The target is the GxxExxY protein from Hallella bergensis.

Target sequence: MTKQKELEESVRTIIRCAFNAYNELHGGLMESVYESALVYELRAKGFQVDHQSELPIYYKGVKLDRALKTDVVVDKNIILELKATDAIEPSHRKQLFTYLSLSHKPIGILLNFTNHGRVVFEKYWYDTEDNRCHAF

Starting minibinder: MRFTEEELEELEDYLYEAGMEALRDAGYDDIYTNGDDAANEDYGKAIQASQDLVADIIDALRR

Co-folded model of the target and the binder:
């Protein structure tokens, strides 16, 4: 299995984990509750999960004394940003894209545990050659 | 006809991918770094509408 196919399968499994958490908890909870449940589901599937971790920021080759604070990083490759809101907003996308471009992680997922019966998700891959996020 | 849970999950995954392909064919093909917030928001709404449709289809088949 190619690395790309492995990442795509990981992404599908991550989204199923989010669905499972939402099916157990239902809408209307704080974002942090869904985050905790998702981390549990992901670890139960055998993923390496960095929860509320920091990614270093480098400026002119020097490590700054500030870092990017991420919600969830899966297998060191996939950044998850969780929301519990009516709709994802442009600022949410800009934050995720900034994290991808600074961290050079290949994949980011916005997960919105909505109040109306579903998880909505947006998946992005980051292309280092054009410095753009692409939805998939 | 009755689908197993595994078959419903496979169908659901297929429909999500088909929805993204349809959006690309309709001209929703990129989200830009430092791009147009309105265009990015329209694309996000289209993604959500596609996913809502898929969920409705799967729920109906699960009944």
């Amino acid at each position: 299995m190619t690395k790309q196919k492995e990442l795509e399968e990981s992404v599908r499994t991550i989204i199923r984990c989010a669905f499972n958490a939402y099916n157990e908890l239902h809408g209307g909870l704080m974002e942090s509750v869904y985050e905790s449940a998702l981390v549990y589901e992901l670890r139960a599937k055998g993923f390496q999960v960095d929860h509320q971790s920091e990614l270093p920021i480098y400026y002119k080759g020097v490590k700054l004394d500030r870092a990017l604070k991420t919600d969830v990083v899966v297998d060191k490759n996939i950044i998850l940003e969780l929301k519990a809101t009516d709709a994802i907003e442009p600022s949410h996308r800009k934050q995720l894209f900034t994290y991808l471009s600074l961290s050079h992680k290949p994949i980011g997922i916005l997960l919105n545990f909505t109040n109306h019966g579903r998880v909505v998700f947006e998946k992005y891959w980051y292309d280092t050659e054009d410095n753009r996020c692409h939805a998939f | 006809m009755r689908f197993t849970e595994e078959e419903l999950e496979e169908l659901e995954d297929y429909l999500y991918e088909a929805g993204m392909e349809a959006l690309r064919d309709a001209g929703y093909d990129d989200i830009y770094t430092n791009g147009d917030d309105a265009a990015n928001e329209d694309y996000g709404k289209a993604i959500q509408a596609s996913q809502d449709l898929v969920a409705d289809i799967i729920d109906a088949l699960r009944r």

All structures and outcomes here are computed from predicted complexes rather than measured.

What does M20F+N40W+Q51N do to the starting design? The binder's Met20 rests on target Ala135 and Phe136, Asn40 grazes target Arg93, and Gln51 lies against target Phe121 and hydrogen-bonds to its backbone. The calculation disfavors this step. Asn51 keeps the hydrogen bond and Trp40 finds target Tyr124, but Phe20 turns toward target Phe121 and Lys123. A rigid ring may fit less well than flexible methionine, though any of the three mutations could be responsible.

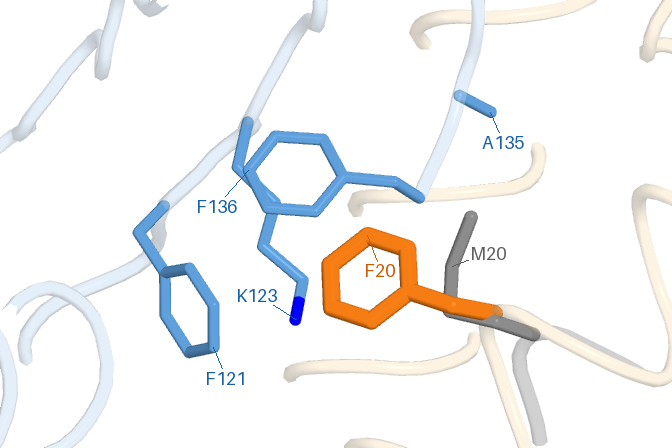
M20F is shown with target Phe121, Lys123, Ala135 and Phe136, with the old side chain gray, the new one orange and the target's residues blue. Only one of the repeated predictions is pictured each time, with dashes for its possible hydrogen bonds; the discussion ignores those that don't recur across predictions.

How about E12Q+Y32W+D37Y? The binder's Glu12 and Asp37 form salt bridges with target Arg16 and Lys94, and Tyr32, in the loop between the binder's two helices, leans on target Arg132. This variant is expected to be a weaker binder. Gln12 moves to target Phe19, and both new rings reach target Phe97, but that packing apparently cannot repay the lost salt bridges.

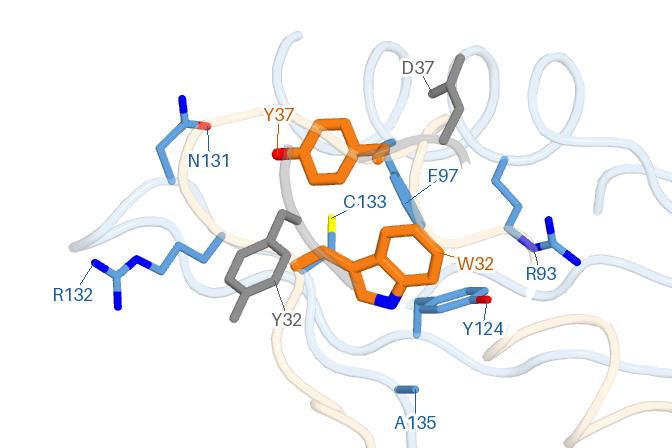
Y32W and D37Y appear with target residues including Arg93, Phe97, Tyr124 and Arg132.

What comes of M20F+R24F+D37W? The binder's Met20 sits on target Ala135 and Phe136, Arg24 brushes that same Phe136, and Asp37 pairs with target Lys94. The combination is disfavored. Phe20 contacts target Phe121, Lys123 and Phe136, Phe24 finds no lasting partner, and Trp37 lies on target Pro90 and Lys94. Giving up a charge pair for bulk may be part of the cost.

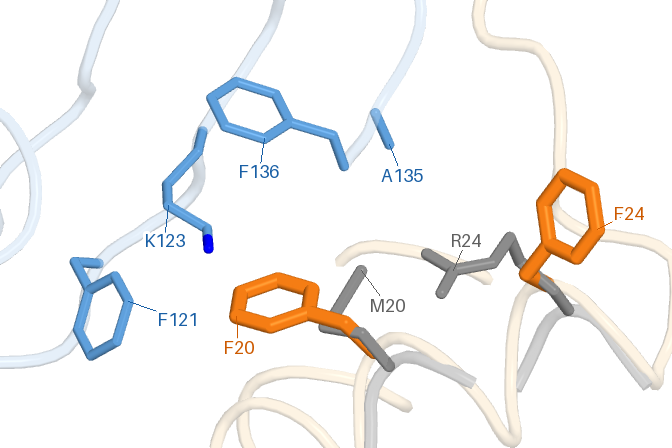
M20F and R24F are drawn with target Phe121, Lys123, Ala135 and Phe136.

Where does E9L+D30V+I31L lead? The binder's Glu9 lies along target Arg16, while in the loop Asp30 skims target His134 and Ile31 meets target Tyr124. Weaker binding is predicted. Leu9 stays on target Arg16, Val30 has no consistent contact, Leu31 shifts to target Arg132, and the binder's Thr33 leaves target Phe97. The loop may be seated less well.

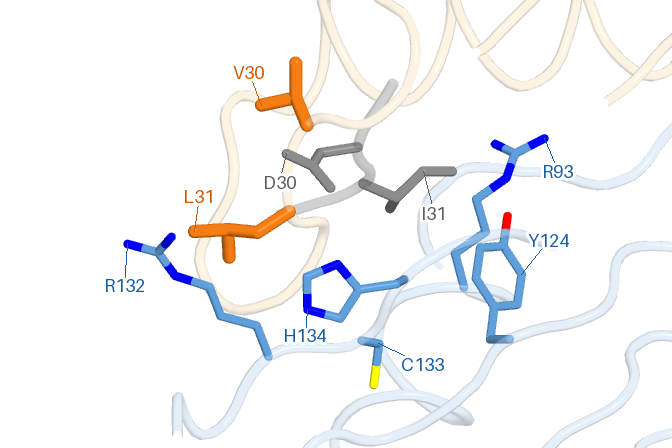
I31L and D30V are shown with target residues including Tyr124, Arg132 and His134.

What happens with E9D+Q51D+D56N? The binder's Glu9 touches target Arg16, Gln51 bonds to the backbone of target Phe121, and Asp56 makes a salt bridge with target Arg118. The calculation strongly disfavors the result. It cannot place this variant with confidence, so there are no new contacts to interpret. On chemistry alone, Asp51 lacks glutamine's hydrogen-bond donor and Asn56 lacks the charge for a salt bridge, and either could matter.

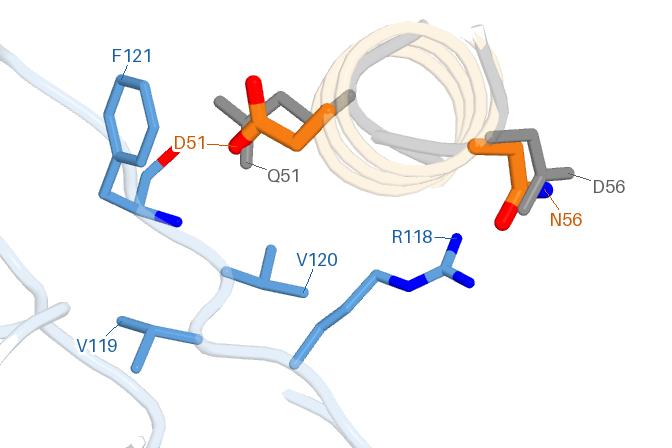
Q51D and D56N are laid onto the earlier design's pose, beside target Arg118, Val119, Val120 and Phe121.

Does Q48L matter, given that the binder's Gln48 rests on target Val120? The prediction is about the same, and the mutation is not kept. Leu48 sits on the same valine, so a more hydrophobic side chain seems to add little here.

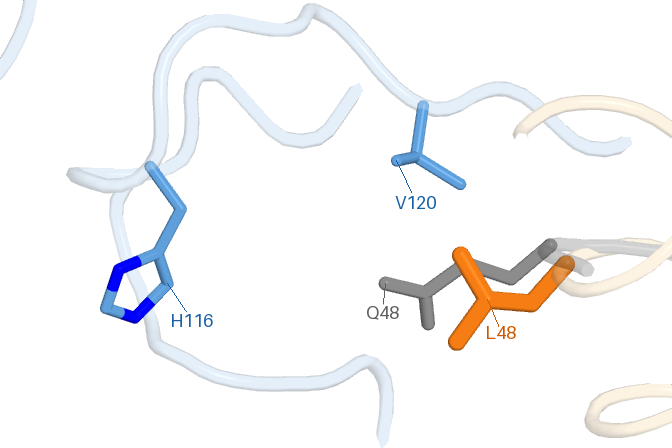
Q48L appears with target His116 and Val120.

What does E9L do alone, replacing the binder's glutamate that lies along target Arg16? The design is expected to bind more weakly. Leu9 hardly reaches the arginine. Glutamate probably benefits from the nearby positive charge, even without a salt bridge.

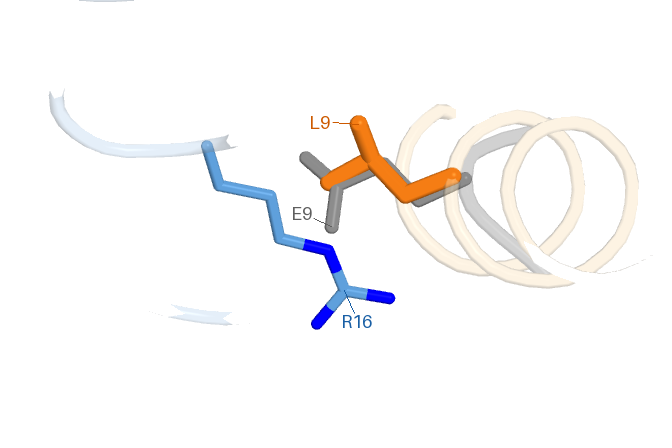
E9L is drawn beside target Arg16.

How does T33H play out? In the binder's loop, Thr33 contacts target Phe97 and hydrogen-bonds to the backbone of target Asn131. This variant is expected to be a much stronger binder and becomes the best design so far. Curiously, His33 has no stable contact with the target. The binder's Asn34 takes over on target Phe97, and its Asp37 loses the salt bridge with target Lys94. The loop may settle into a better arrangement, but these contacts do not explain so large a gain.

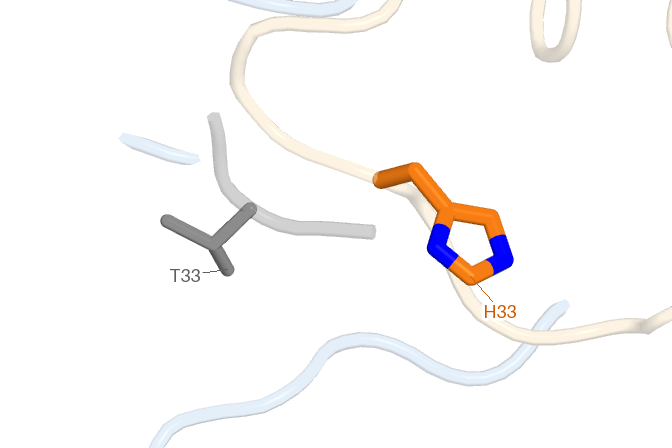
T33H is shown with the old binder laid onto the new pose and no target residue close enough to draw.

With His33 in place, what is the effect of E17D? The binder's Glu17 now forms a salt bridge with target Arg12. The calculation has no real preference, so glutamate stays. Asp17 pairs with both Arg12 and Lys123 of the target, which suggests that either acid can serve.

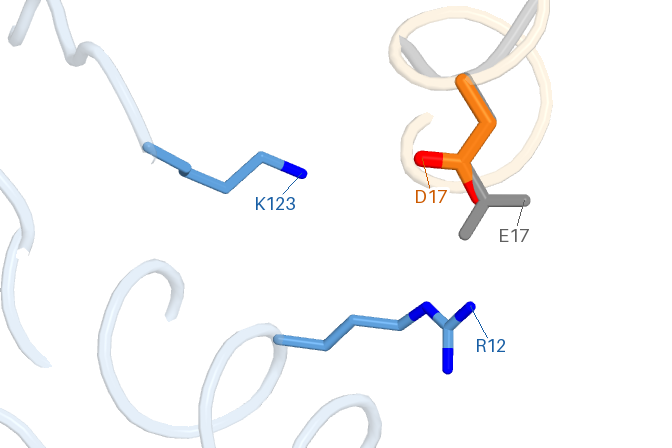
E17D appears with target Arg12 and Lys123.

What if Y16F removes the hydroxyl from the binder's Tyr16, which nestles against target Phe19 and Phe121? Predicted binding is essentially unchanged, and tyrosine is retained. Phe16 touches both partners, so the ring probably does the work.

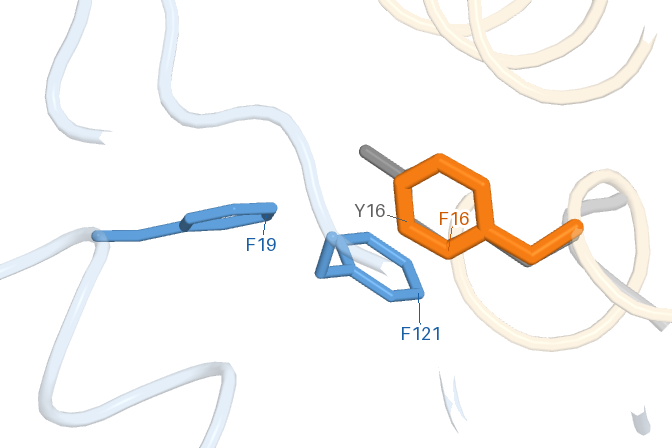
Y16F is shown with target Phe19 and Phe121.

And Y16M, which replaces the binder's ring on target Phe19 and Phe121 with a flexible chain? This step is disfavored. Met16 holds on to Phe121 only, and a new salt bridge between binder Asp59 and target Arg118 does not make up the difference. It likely takes a ring to span both phenylalanines.

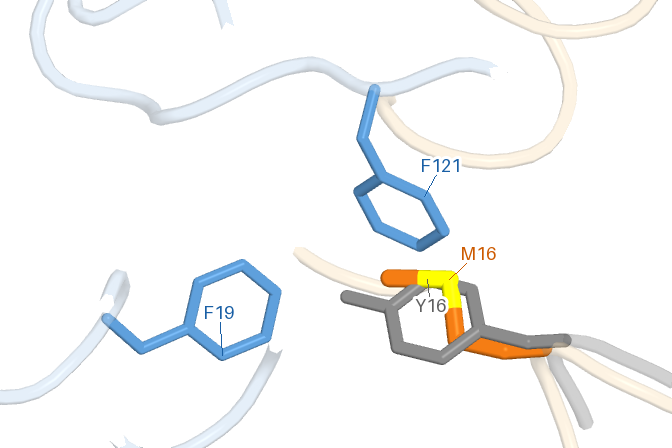
Y16M is drawn with target Phe19 and Phe121.

How does E9K+Y16W+R24I fare? The binder's Glu9 lies on target Arg16 and bonds to it through its own backbone, Tyr16 spans the target's two phenylalanines, and Arg24 grazes target Ala135. A much weaker binder is expected. Trp16 adds contacts with target Ile15 and Arg16, but the pose shifts, and the binder's Asp30 and Ile31 lose target Ala135 and Arg132. The larger ring may push the binder out of place, while Lys9 puts a positive charge against an arginine.

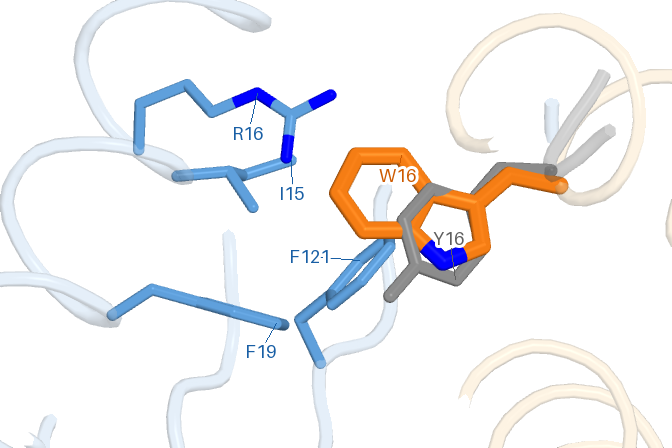
Y16W appears with target Ile15, Arg16, Phe19 and Phe121.

What follows from E12D, which shortens the binder's Glu12, a salt-bridge partner of target Arg16? The calculation disfavors it heavily. Asp12 only skims the arginine, the binder's Asp13 and Glu17 lose target Arg12, and its Tyr16 slides from target Phe19 toward Lys123 and Phe136. The charge is unchanged, so glutamate's reach seems to be what keeps the first helix aligned.

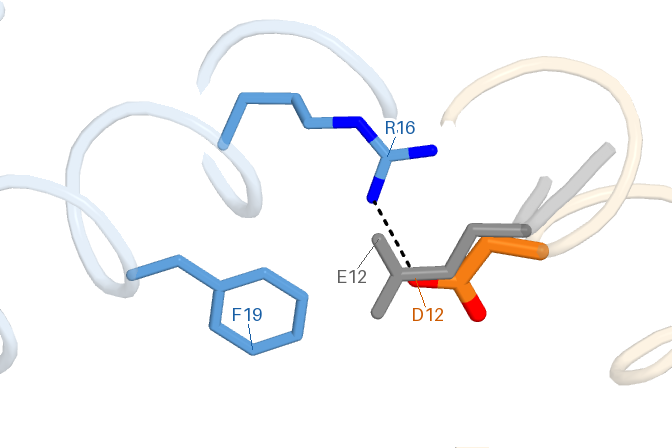
E12D is shown with target Arg16 and Phe19.

What about E17D+D30N+D52Y? The binder's Glu17 and Asp52 pair with target Arg12 and Arg118, and Asp30 rests on target Ala135, sharing a backbone hydrogen bond. The calculation favors this step, and all three mutations join His33 in the best design so far. Asp17 and Asn30 preserve the salt bridge and the backbone bond. Tyr52 lies across target Arg118 and Val120, while the binder's Asp59 picks up a salt bridge to that arginine. Extra packing with a replacement charge pair is a plausible reason, although only E17D has been tried alone, to little effect.

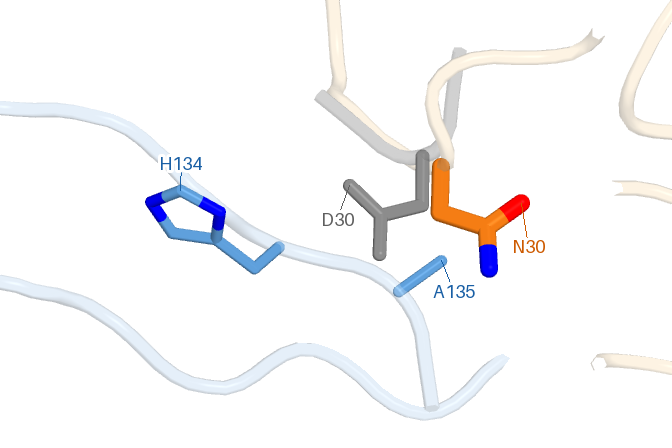
D30N is drawn with target His134 and Ala135.

What does E41R bring, where the binder's Glu41 only brushes target Pro90 and Arg93? The variant is expected to be a weaker binder. Arg41 gains a salt bridge with target Glu89, but the binder's Tyr32 loses its backbone bond to target Cys133, and its Asn34 leaves target Phe97. The new pair may come at the expense of the loop's fit.

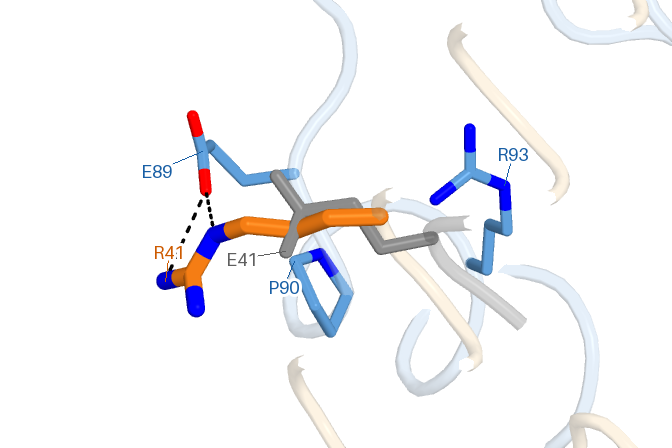
E41R appears with target Glu89, Pro90 and Arg93.

How does the design respond to D29E+I47V+Y52A? The binder's Asp29 has no regular partner, Ile47 touches target Glu122, and Tyr52 covers target Arg118 and Val120. Predicted binding falls sharply. Glu29 remains unengaged, Val47 and Ala52 scarcely reach the target, and the binder's Asp59 loses its salt bridge. The smaller side chains probably leave the second helix underpacked.

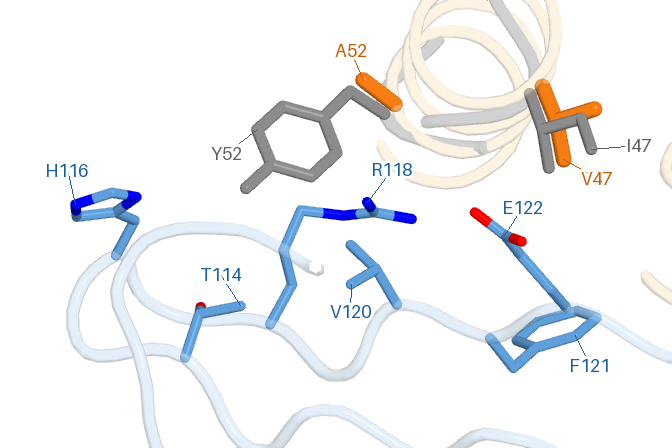
Y52A and I47V are shown with target residues including Arg118, Val120, Phe121 and Glu122.

Where does I31L+N34S+Q48I land? The three original binder residues rest on target His134, Phe97 and Val120, respectively. It comes out about level with the best design so far and is not adopted. Leu31 adds target Arg132 and Ile48 keeps the valine, while Ser34 loses its contact and the binder's Ile47 leaves target Glu122. Gains and losses may simply cancel.

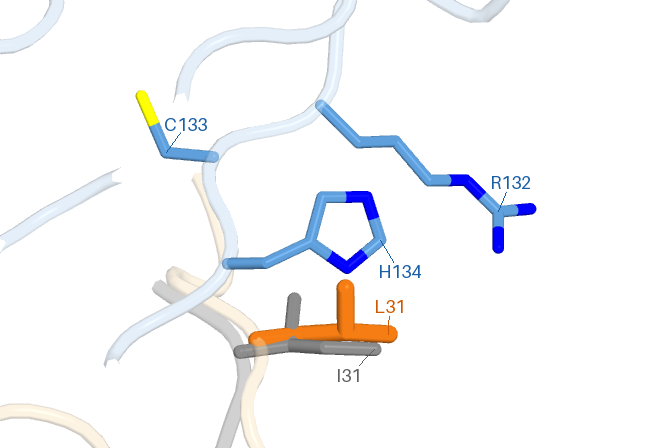
I31L is drawn with target Arg132, Cys133 and His134.

What happens when Q48E puts a charge where the binder's Gln48 meets target Val120? The calculation is largely indifferent, and glutamine stays. Glu48 still touches the valine, despite the like charge of target Glu122 nearby. This position appears tolerant.

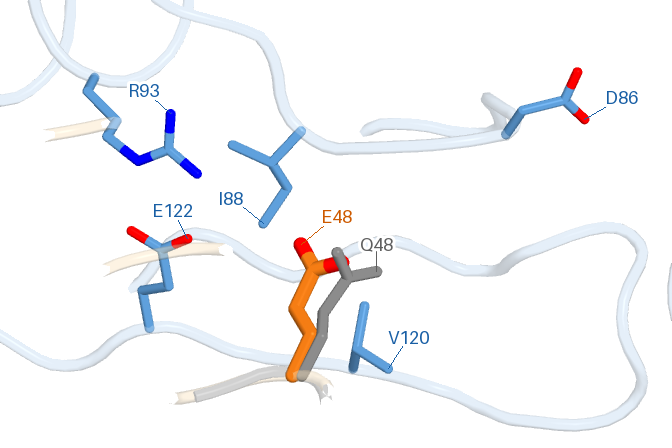
Q48E appears with target residues including Arg93, Val120 and Glu122.

What is the result of D13E+N30T+D37I? The binder's Asp13 touches target Arg12 and pairs with target Arg16, Asn30 shares a backbone bond with target Ala135, and Asp37 sits on target Pro90. The variant is strongly disfavored. Glu13 keeps the Arg12 contact but loses the salt bridge, and neither Thr30 nor Ile37 holds on to the target. Any of these losses could contribute.

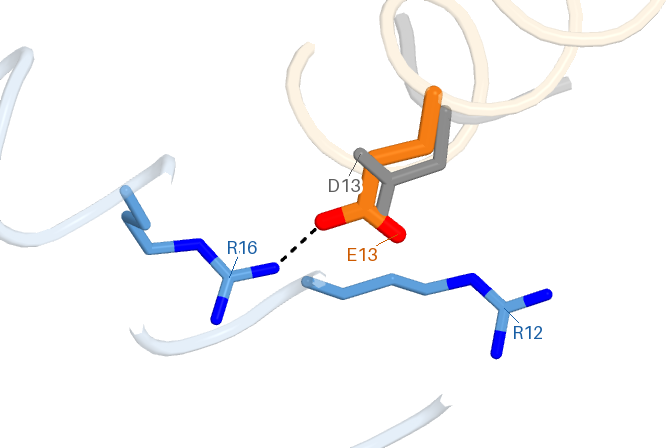
D13E is shown with target Arg12 and Arg16.

The best design overall carries E17D+D30N+T33H+D52Y. Its interface is predicted with confidence, and it is expected to be a much stronger binder than the starting design.

Final sequence: MRFTEEELEELEDYLYDAGMEALRDAGYDNIYHNGDDAANEDYGKAIQASQYLVADIIDALRR

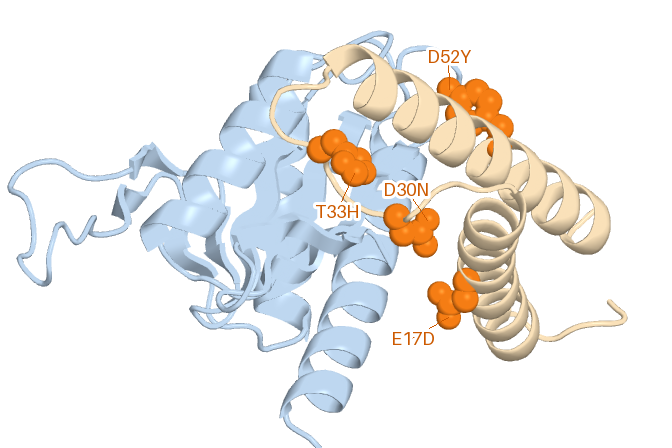
The whole final complex is shown with the target pale blue, the binder pale orange and the side chains that differ from the start as orange spheres.

On the binder's first helix, the predictions favor acids facing target Arg12 and Arg16: glutamate at 9 and especially 12, probably aspartate at 13, and either at 17. Position 16 does best with tyrosine or phenylalanine against target Phe19 and Phe121. Methionine at 20 covers target Ala135 and Phe136.

In the binder's loop, they favor histidine at 33, for reasons the contacts leave unclear, and a shape that lets positions 30 and 32 form backbone hydrogen bonds with target Ala135 and Cys133. On the second helix, the favored arrangement has Ile47 on target Glu122, Gln51 bonded to the backbone of target Phe121, and Tyr52 across target Arg118 and Val120, with Asp56 and Asp59 pairing with that arginine. The evidence for this arrangement comes from combined mutations. Position 48 accepts both polar and hydrophobic side chains.

The predictions argue against shortening the binder's Glu12, putting leucine at 9, removing the ring at 16 or placing arginine at 41. Less certainly, they also disfavor tryptophan at 16, phenylalanine at 20 and smaller side chains at 47 and 52. A new contact seems to be worth little when it pulls the loop's backbone off the target.